The target is an Asp23/Gls24 family envelope stress response protein from Bacillota.

Target sequence: MALFKRVPSDGQKGKVSYNSGIVSGIISLAVSEIEGVELLQGKKRGLKLYFEKEGIYADISVKVDYGYNVPEVAFKIQQSVKHNVEAMTEYKVAKVDVYVVGVEFLDHAVEQ

Starting minibinder sequence: GEELEKEFEELIKEFQAAMSDKTQKALKKMVKEFREIARNVEDPEETEEMIKQLIKILKNFLELKKKKQ

Predicted starting complex, target first:
């Protein structure tokens, strides 16, 4: 298990943060390659991850650029996230929920 | 140690040359978060594993870029 080196039985929060950071990083990179969509700004980037026995549940909040087909972009996100997370980690992805919080003219100059 | 850091630095340069500004900014955020986590991890082996995972991620995305684009 490449992402878990010696998993202590007593609530090791540091290792949970590391694995969440890995998966969040993969998701952020995957979404950044999709045209017409941006993750939310801020510390969490609109990502909520739940690590369960059957796999990861991912809640991904995005803004979609004006003129893009929202259902189509959401589907591309779901496919890309599942593919990349499963290819790069030992985790399975149980579900990817995409939440479109707005449709607007996105500034291609990224904040931060 | 130093061999991994050198490999990581070279991959970052290659990634920045190949990827969009949007993806480069996403990479910078990911690296910043990992550096913060690494400061809280006192085990050198865990730090080394984090760097190896980052290298794996970067290589995978570079391969996808070459194949698709």
């Amino acid at each position: 298990m490449a992402l878990f080196k010696r998993v202590p039985s007593d609530g090791q929060k540091g290792k949970v943060s590391y694995n969440s950071g890995i998966v969040s990083g993969i998701i952020s990179l995957a979404v950044s390659e999709i045209e017409g969509v941006e993750l939310l700004q801020g510390k969490k980037r609109g990502l909520k991850l739940y690590f369960e026995k059957e796999g990861i549940y991912a809640d991904i909040s995005v803004k979609v650029d004006y003129g893009y087909n929202v259902p189509e972009v959401a589907f591309k996100i779901q496919q890309s996230v599942k593919h990349n997370v499963e290819a790069m980690t030992e985790y399975k992805v149980a579900k990817v929920d995409v939440y479109v919080v707005g449709v607007e003219f996105l500034d291609h100059a990224v904040e931060q | 140690g130093e061999e991994l850091e050198k490999e990581f630095e070279e991959l970052i340069k290659e990634f920045q040359a190949a990827m969009s500004d949007k993806t480069q900014k996403a990479l910078k955020k990911m690296v910043k978060e990992f550096r913060e986590i690494a400061r809280n991890v006192e085990d050198p082996e865990e730090t080394e594993e984090m760097i190896k995972q980052l290298i794996k991620i970067l290589k995978n995305f570079l391969e996808l870029k070459k194949k698709k684009q």

All structures and binding outcomes here are computed predictions, not measurements.

## Mutant 1: Phe61 to Tyr

How does changing binder Phe61 to Tyr affect affinity for the target?

Prediction: It probably lowers it, so the starting design remains the template, the best design so far. Phe61, in the binder's third helix, rests against target Leu29, Ala30, Asn84 and Met88. Tyrosine adds a hydrogen bond to the Leu29 backbone but loses Ala30 and Asn84, and binder Asn60 loses target Met88. Accommodating the hydroxyl may shift the ring within this largely nonpolar patch.

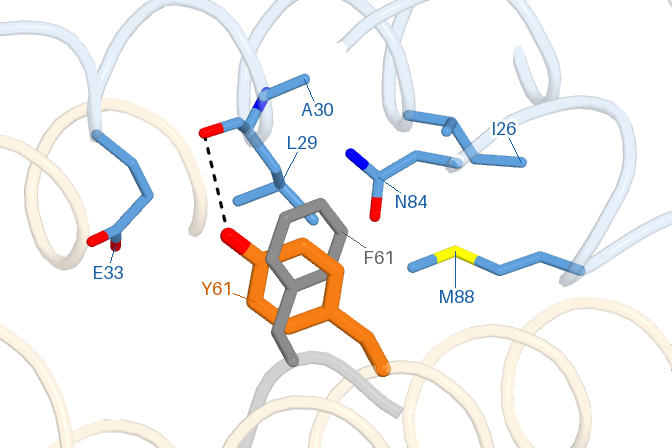
Phe61 to Tyr, with the old side chain gray, the new one orange, and target residues, including Leu29, Ala30, Asn84 and Met88, blue. Throughout, dashed lines are the polar contacts of just the one model drawn; the description keeps to bonds found in a majority of the models.

## Mutant 2: Phe61 to Ile

True or false: changing binder Phe61 to Ile weakens binding.

Prediction: True, modelled binding becomes much weaker. The mutant cannot be placed reliably on the target, so its contacts are unknown. A shorter, branched side chain plausibly cannot span target Leu29 and Met88 as the ring does.

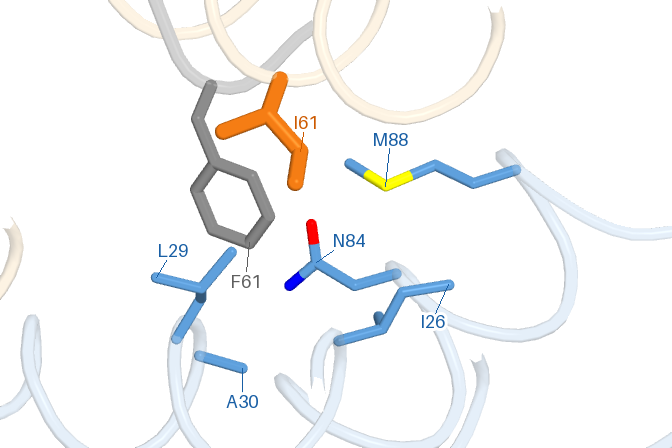
Phe61 to Ile, with target Ile26, Leu29, Ala30, Asn84 and Met88.

## Mutant 3: Leu27 to Pro

Tighter or looser binding after changing binder Leu27 to Pro?

Prediction: Far looser binding is expected. Leu27 only grazes target Leu29, yet the mutant has no dependable bound arrangement. Proline lacks the backbone hydrogen-bond donor a helix needs, so it probably distorts the binder's second helix.

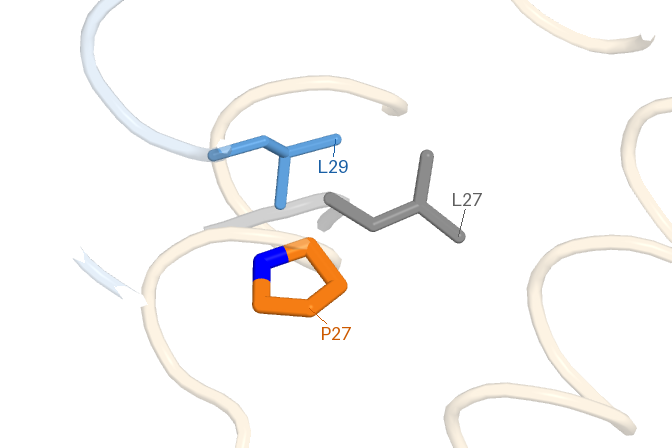
Leu27 to Pro, with target Leu29.

## Mutant 4: Phe61 to Leu

Binder Phe61 to Leu: good idea or bad idea for binding?

Prediction: Bad idea; computed binding drops sharply, and the binder's placement becomes uncertain. Leucine is nonpolar and suits helices, yet like isoleucine it costs more than tyrosine does. This suggests that the patch between target Leu29 and Met88 prefers a broad aromatic ring.

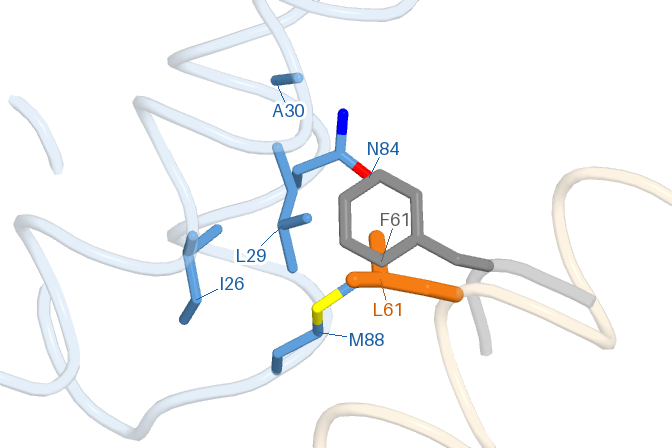
Phe61 to Leu, with target Ile26, Leu29, Ala30, Asn84 and Met88.

## Mutant 5: Glu49 to Arg

Does changing binder Glu49 to Arg leave the target bound more firmly than the template does?

Prediction: No, about as firmly in the model, so Glu49 stays. This third-helix residue only brushes target Tyr18, and arginine finds no lasting partner, which may explain why reversing the charge matters so little. Binder Thr23 gains a hydrogen bond to the target Ser32 backbone without evident benefit.

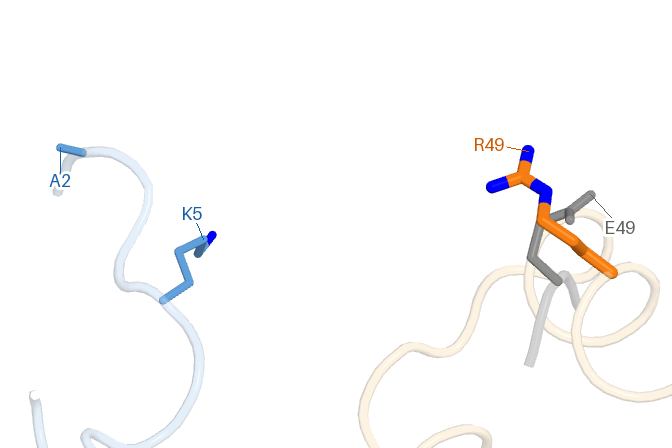
Glu49 to Arg, with target Ala2 and Lys5.

## Mutant 6: Met19 to Leu

How does changing binder Met19 to Leu affect affinity?

Prediction: It probably lowers it. Met19, in the loop before the second helix, makes only glancing contact with target Glu33. Leucine branches and has less reach, but with no trustworthy placement for the mutant, contacts cannot explain the loss.

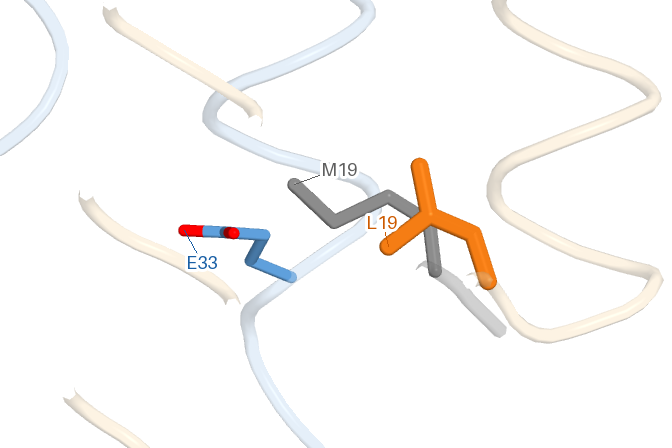
Met19 to Leu, with target Glu33.

## Mutant 7: Leu27 to Val

True or false: changing binder Leu27 to Val weakens binding.

Prediction: True, it is expected to weaken. Both side chains just skim target Leu29. Elsewhere, binder Ile57 loses target Met88 and binder Phe61 loses target Ala30, while contacts form with target Ser17 and Glu33. Valine suits helices less well than leucine, so this may be a milder version of proline's disturbance.

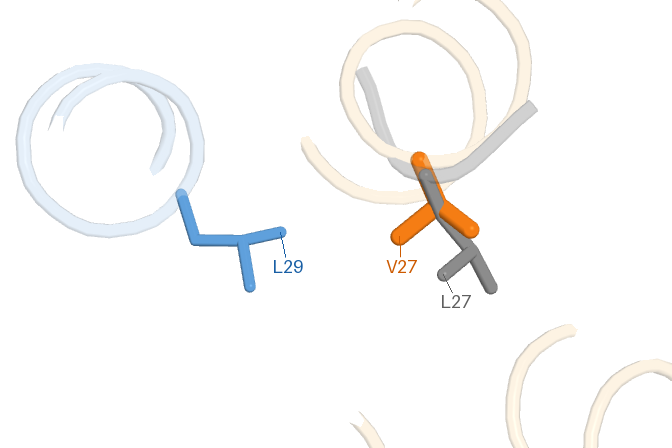
Leu27 to Val, with target Leu29.

## Mutant 8: Met19 to Phe

Tighter or looser binding after changing binder Met19 to Phe?

Prediction: Tighter, as modelled, and Phe19 enters the template. Where methionine hardly reaches target Glu33, the ring lies against it. Glutamate has nonpolar carbons below its charged tip, and a broad ring may cover them better than methionine or leucine can.

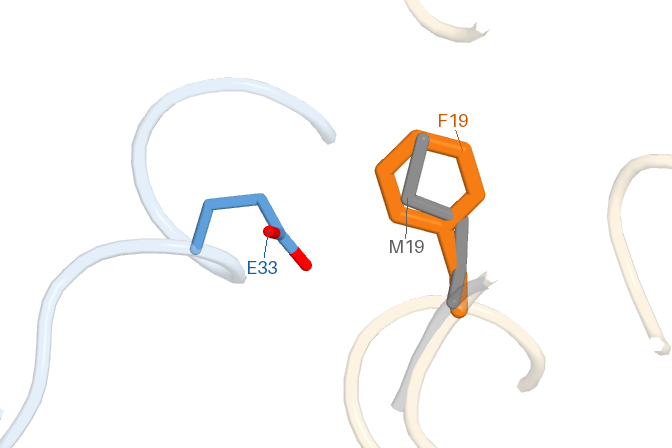
Met19 to Phe, with target Glu33.

## Mutant 9: Ile57 to Met

Binder Ile57 to Met: good idea or bad idea for binding?

Prediction: Bad idea; predicted binding drops. From the third helix, Ile57 nestles among target Ile22, Ile26 and Met88. Methionine keeps both isoleucines but loses Met88, although binder Leu64 gains contact there. A compact, branched side chain seems to fill this nonpolar site better than a flexible one.

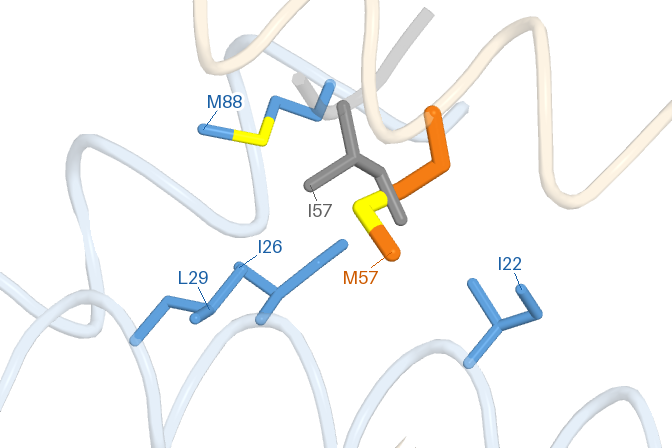
Ile57 to Met, with target Ile22, Ile26, Leu29 and Met88.

## Mutant 10: Phe19 to Ala

With Phe19 changed to Ala, does the binder hold the target more firmly than the template does?

Prediction: No, it is expected to hold much less firmly, so Phe19 stays. Alanine gives up the contact with target Glu33, and binder Thr23 also stops resting against that residue. Together with the other substitutions here, this suggests that the ring both supplies contact surface and supports its neighbours.

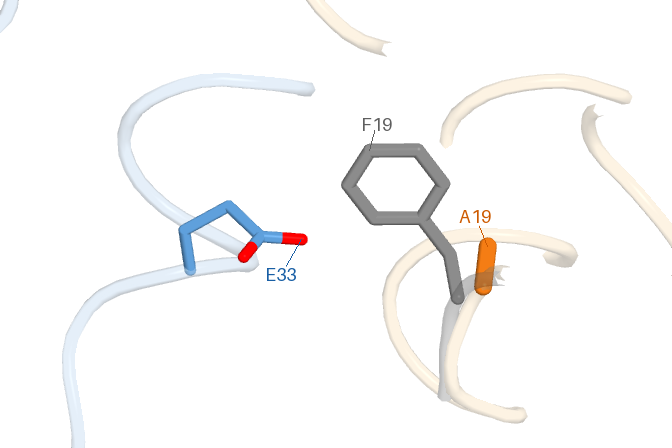
Phe19 to Ala, with target Glu33.

## Mutant 11: Glu33 to Asp

How does changing the binder's own Glu33 to Asp affect affinity?

Prediction: It probably leaves it about unchanged, and the substitution is not kept. Either acid forms a salt bridge from the second helix to target Arg45, so the pairing appears to tolerate a shorter side chain.

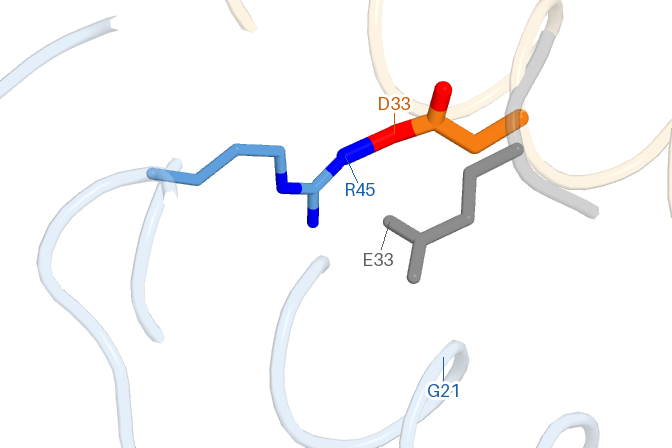
Binder Glu33 to Asp, with target Gly21 and Arg45.

## Mutant 12: Phe34 to Ile

True or false: changing binder Phe34 to Ile weakens binding.

Prediction: False, computed binding strengthens, and Ile34 joins Phe19 in the template. Both side chains reach from the second helix to target Tyr18, Gly21 and Ile22, so the direct partners do not explain the gain. Elsewhere, binder Ala26 meets target Leu29, binder Phe61 meets target Asn84, and binder Gln53 hydrogen-bonds to target Tyr18. The smaller residue may let the helices settle closer.

A backbone hydrogen bond between binder Glu49 and target Tyr18 disappears, but it also disappears in the previous three mutants, so it says little about the outcome.

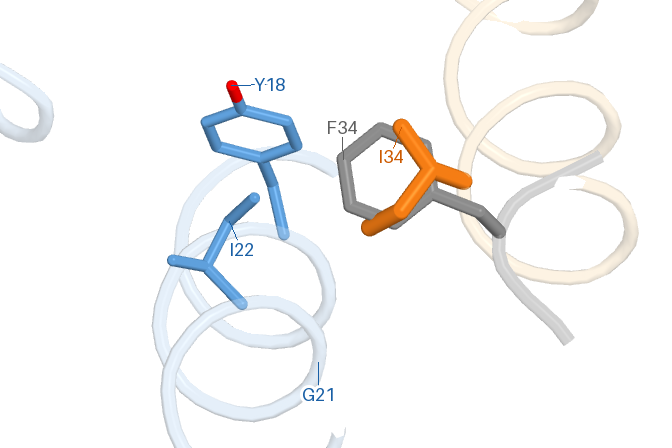
Phe34 to Ile, with target Tyr18, Gly21 and Ile22.

## Mutant 13: Glu49 to Ile

Tighter or looser binding after changing binder Glu49 to Ile?

Prediction: Neither, really; modelled binding holds steady and the template stands. Glutamate's faint contact with target Tyr18 gives way to no stable contact at all. As with arginine, the side chain seems to lie outside the working interface.

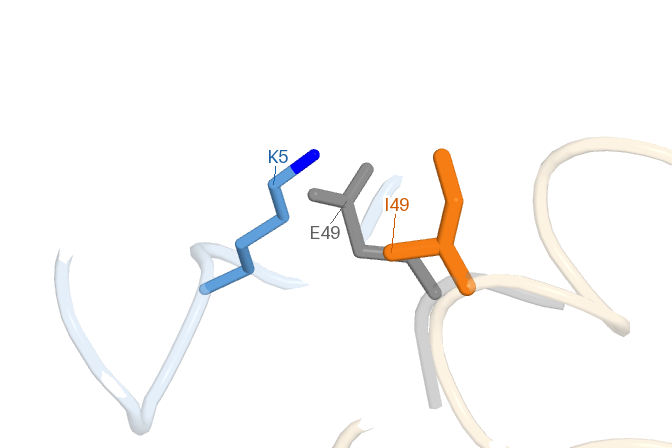
Glu49 to Ile, with target Lys5.

## Mutant 14: Leu64 to Gln

Binder Leu64 to Gln: good idea or bad idea for binding?

Prediction: Good idea; predicted affinity rises, and Gln64 enters the template. Late in the third helix, leucine scarcely meets target Asn84 and Met88, whereas glutamine hydrogen-bonds to Asn84. An amide probably suits this polar neighbour better. Other changes may contribute: binder Gln53 trades its hydrogen bond to target Tyr18 for one to the Met88 backbone, binder Lys56 leans on target Met88, and binder Lys22 bonds to the target Ser32 backbone.

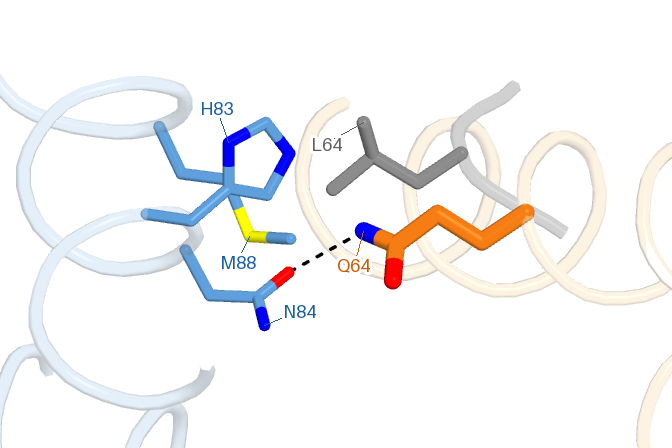
Leu64 to Gln, with target His83, Asn84 and Met88.

## Mutant 15: Met30 to Phe

Does changing binder Met30 to Phe leave the target bound more firmly than the template does?

Prediction: No, just about as firmly in the model, so Met30 stays. In the second helix, the ring keeps methionine's contacts with target Gly25 and Leu29 and adds Ile22. However, binder Ala26 loses target Leu29, and binder Gln53 and Lys56 lose their links to target Met88. Gains and losses appear to cancel.

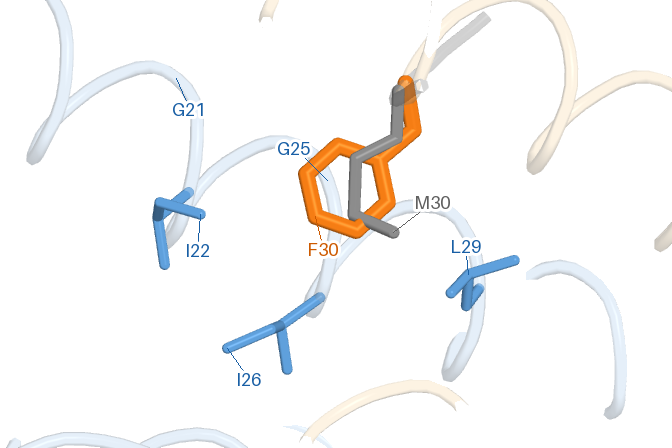
Met30 to Phe, with target Gly21, Ile22, Gly25, Ile26 and Leu29.

## Mutant 16: Ala26 to Val

How does changing binder Ala26 to Val affect affinity?

Prediction: It probably lowers it, so Ala26 stays. This second-helix alanine sits against target Ser28 and Leu29. Valine keeps both and adds Ser32, so the contacts alone do not explain the decline. Crowding or valine's poorer fit in a helix could be responsible.

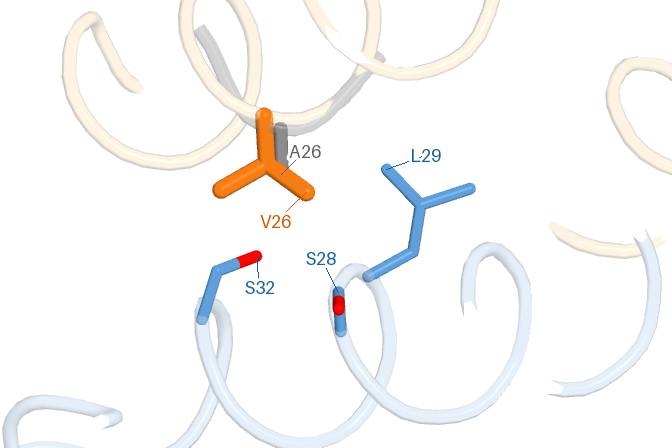
Ala26 to Val, with target Ser28, Leu29 and Ser32.

## What this target wants

The best design overall carries Met19 to Phe, Phe34 to Ile and Leu64 to Gln, and is predicted to bind far better than the starting design.

Final sequence: GEELEKEFEELIKEFQAAFSDKTQKALKKMVKEIREIARNVEDPEETEEMIKQLIKILKNFLEQKKKKQ

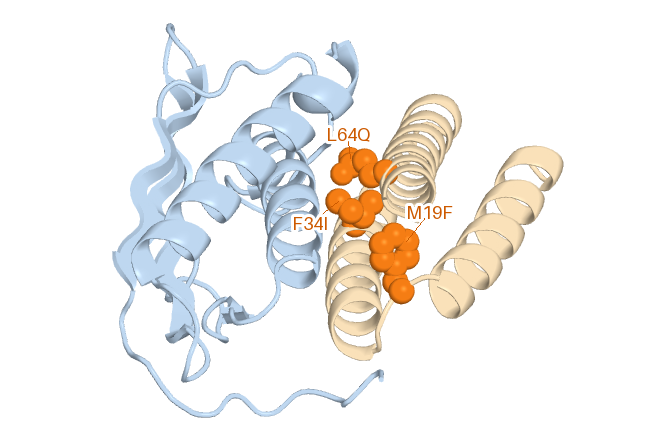
The final complex, with the target pale blue, the binder pale orange, and the substituted Phe19, Ile34 and Gln64 side chains as orange spheres.

The predictions favor a binder that covers the nonpolar surface of target Ile22, Ile26, Leu29 and Met88 with well-fitted side chains: phenylalanine at binder position 61, isoleucine at 57 and 34, and either methionine or phenylalanine at 30. Around this core, they favor an aromatic ring at 19 against target Glu33 and a hydrogen-bonding amide at 64 for target Asn84. Binder Lys22 and Thr23 supply further hydrogen bonds, though no mutant tests them.

They disfavor removing the ring at binder position 19 or 61, adding a hydroxyl at 61, placing methionine at 57, enlarging Ala26 to valine, and replacing Leu27 with residues poorly suited to helices. Binder position 49 tolerates very different side chains, and position 33 accepts either acid.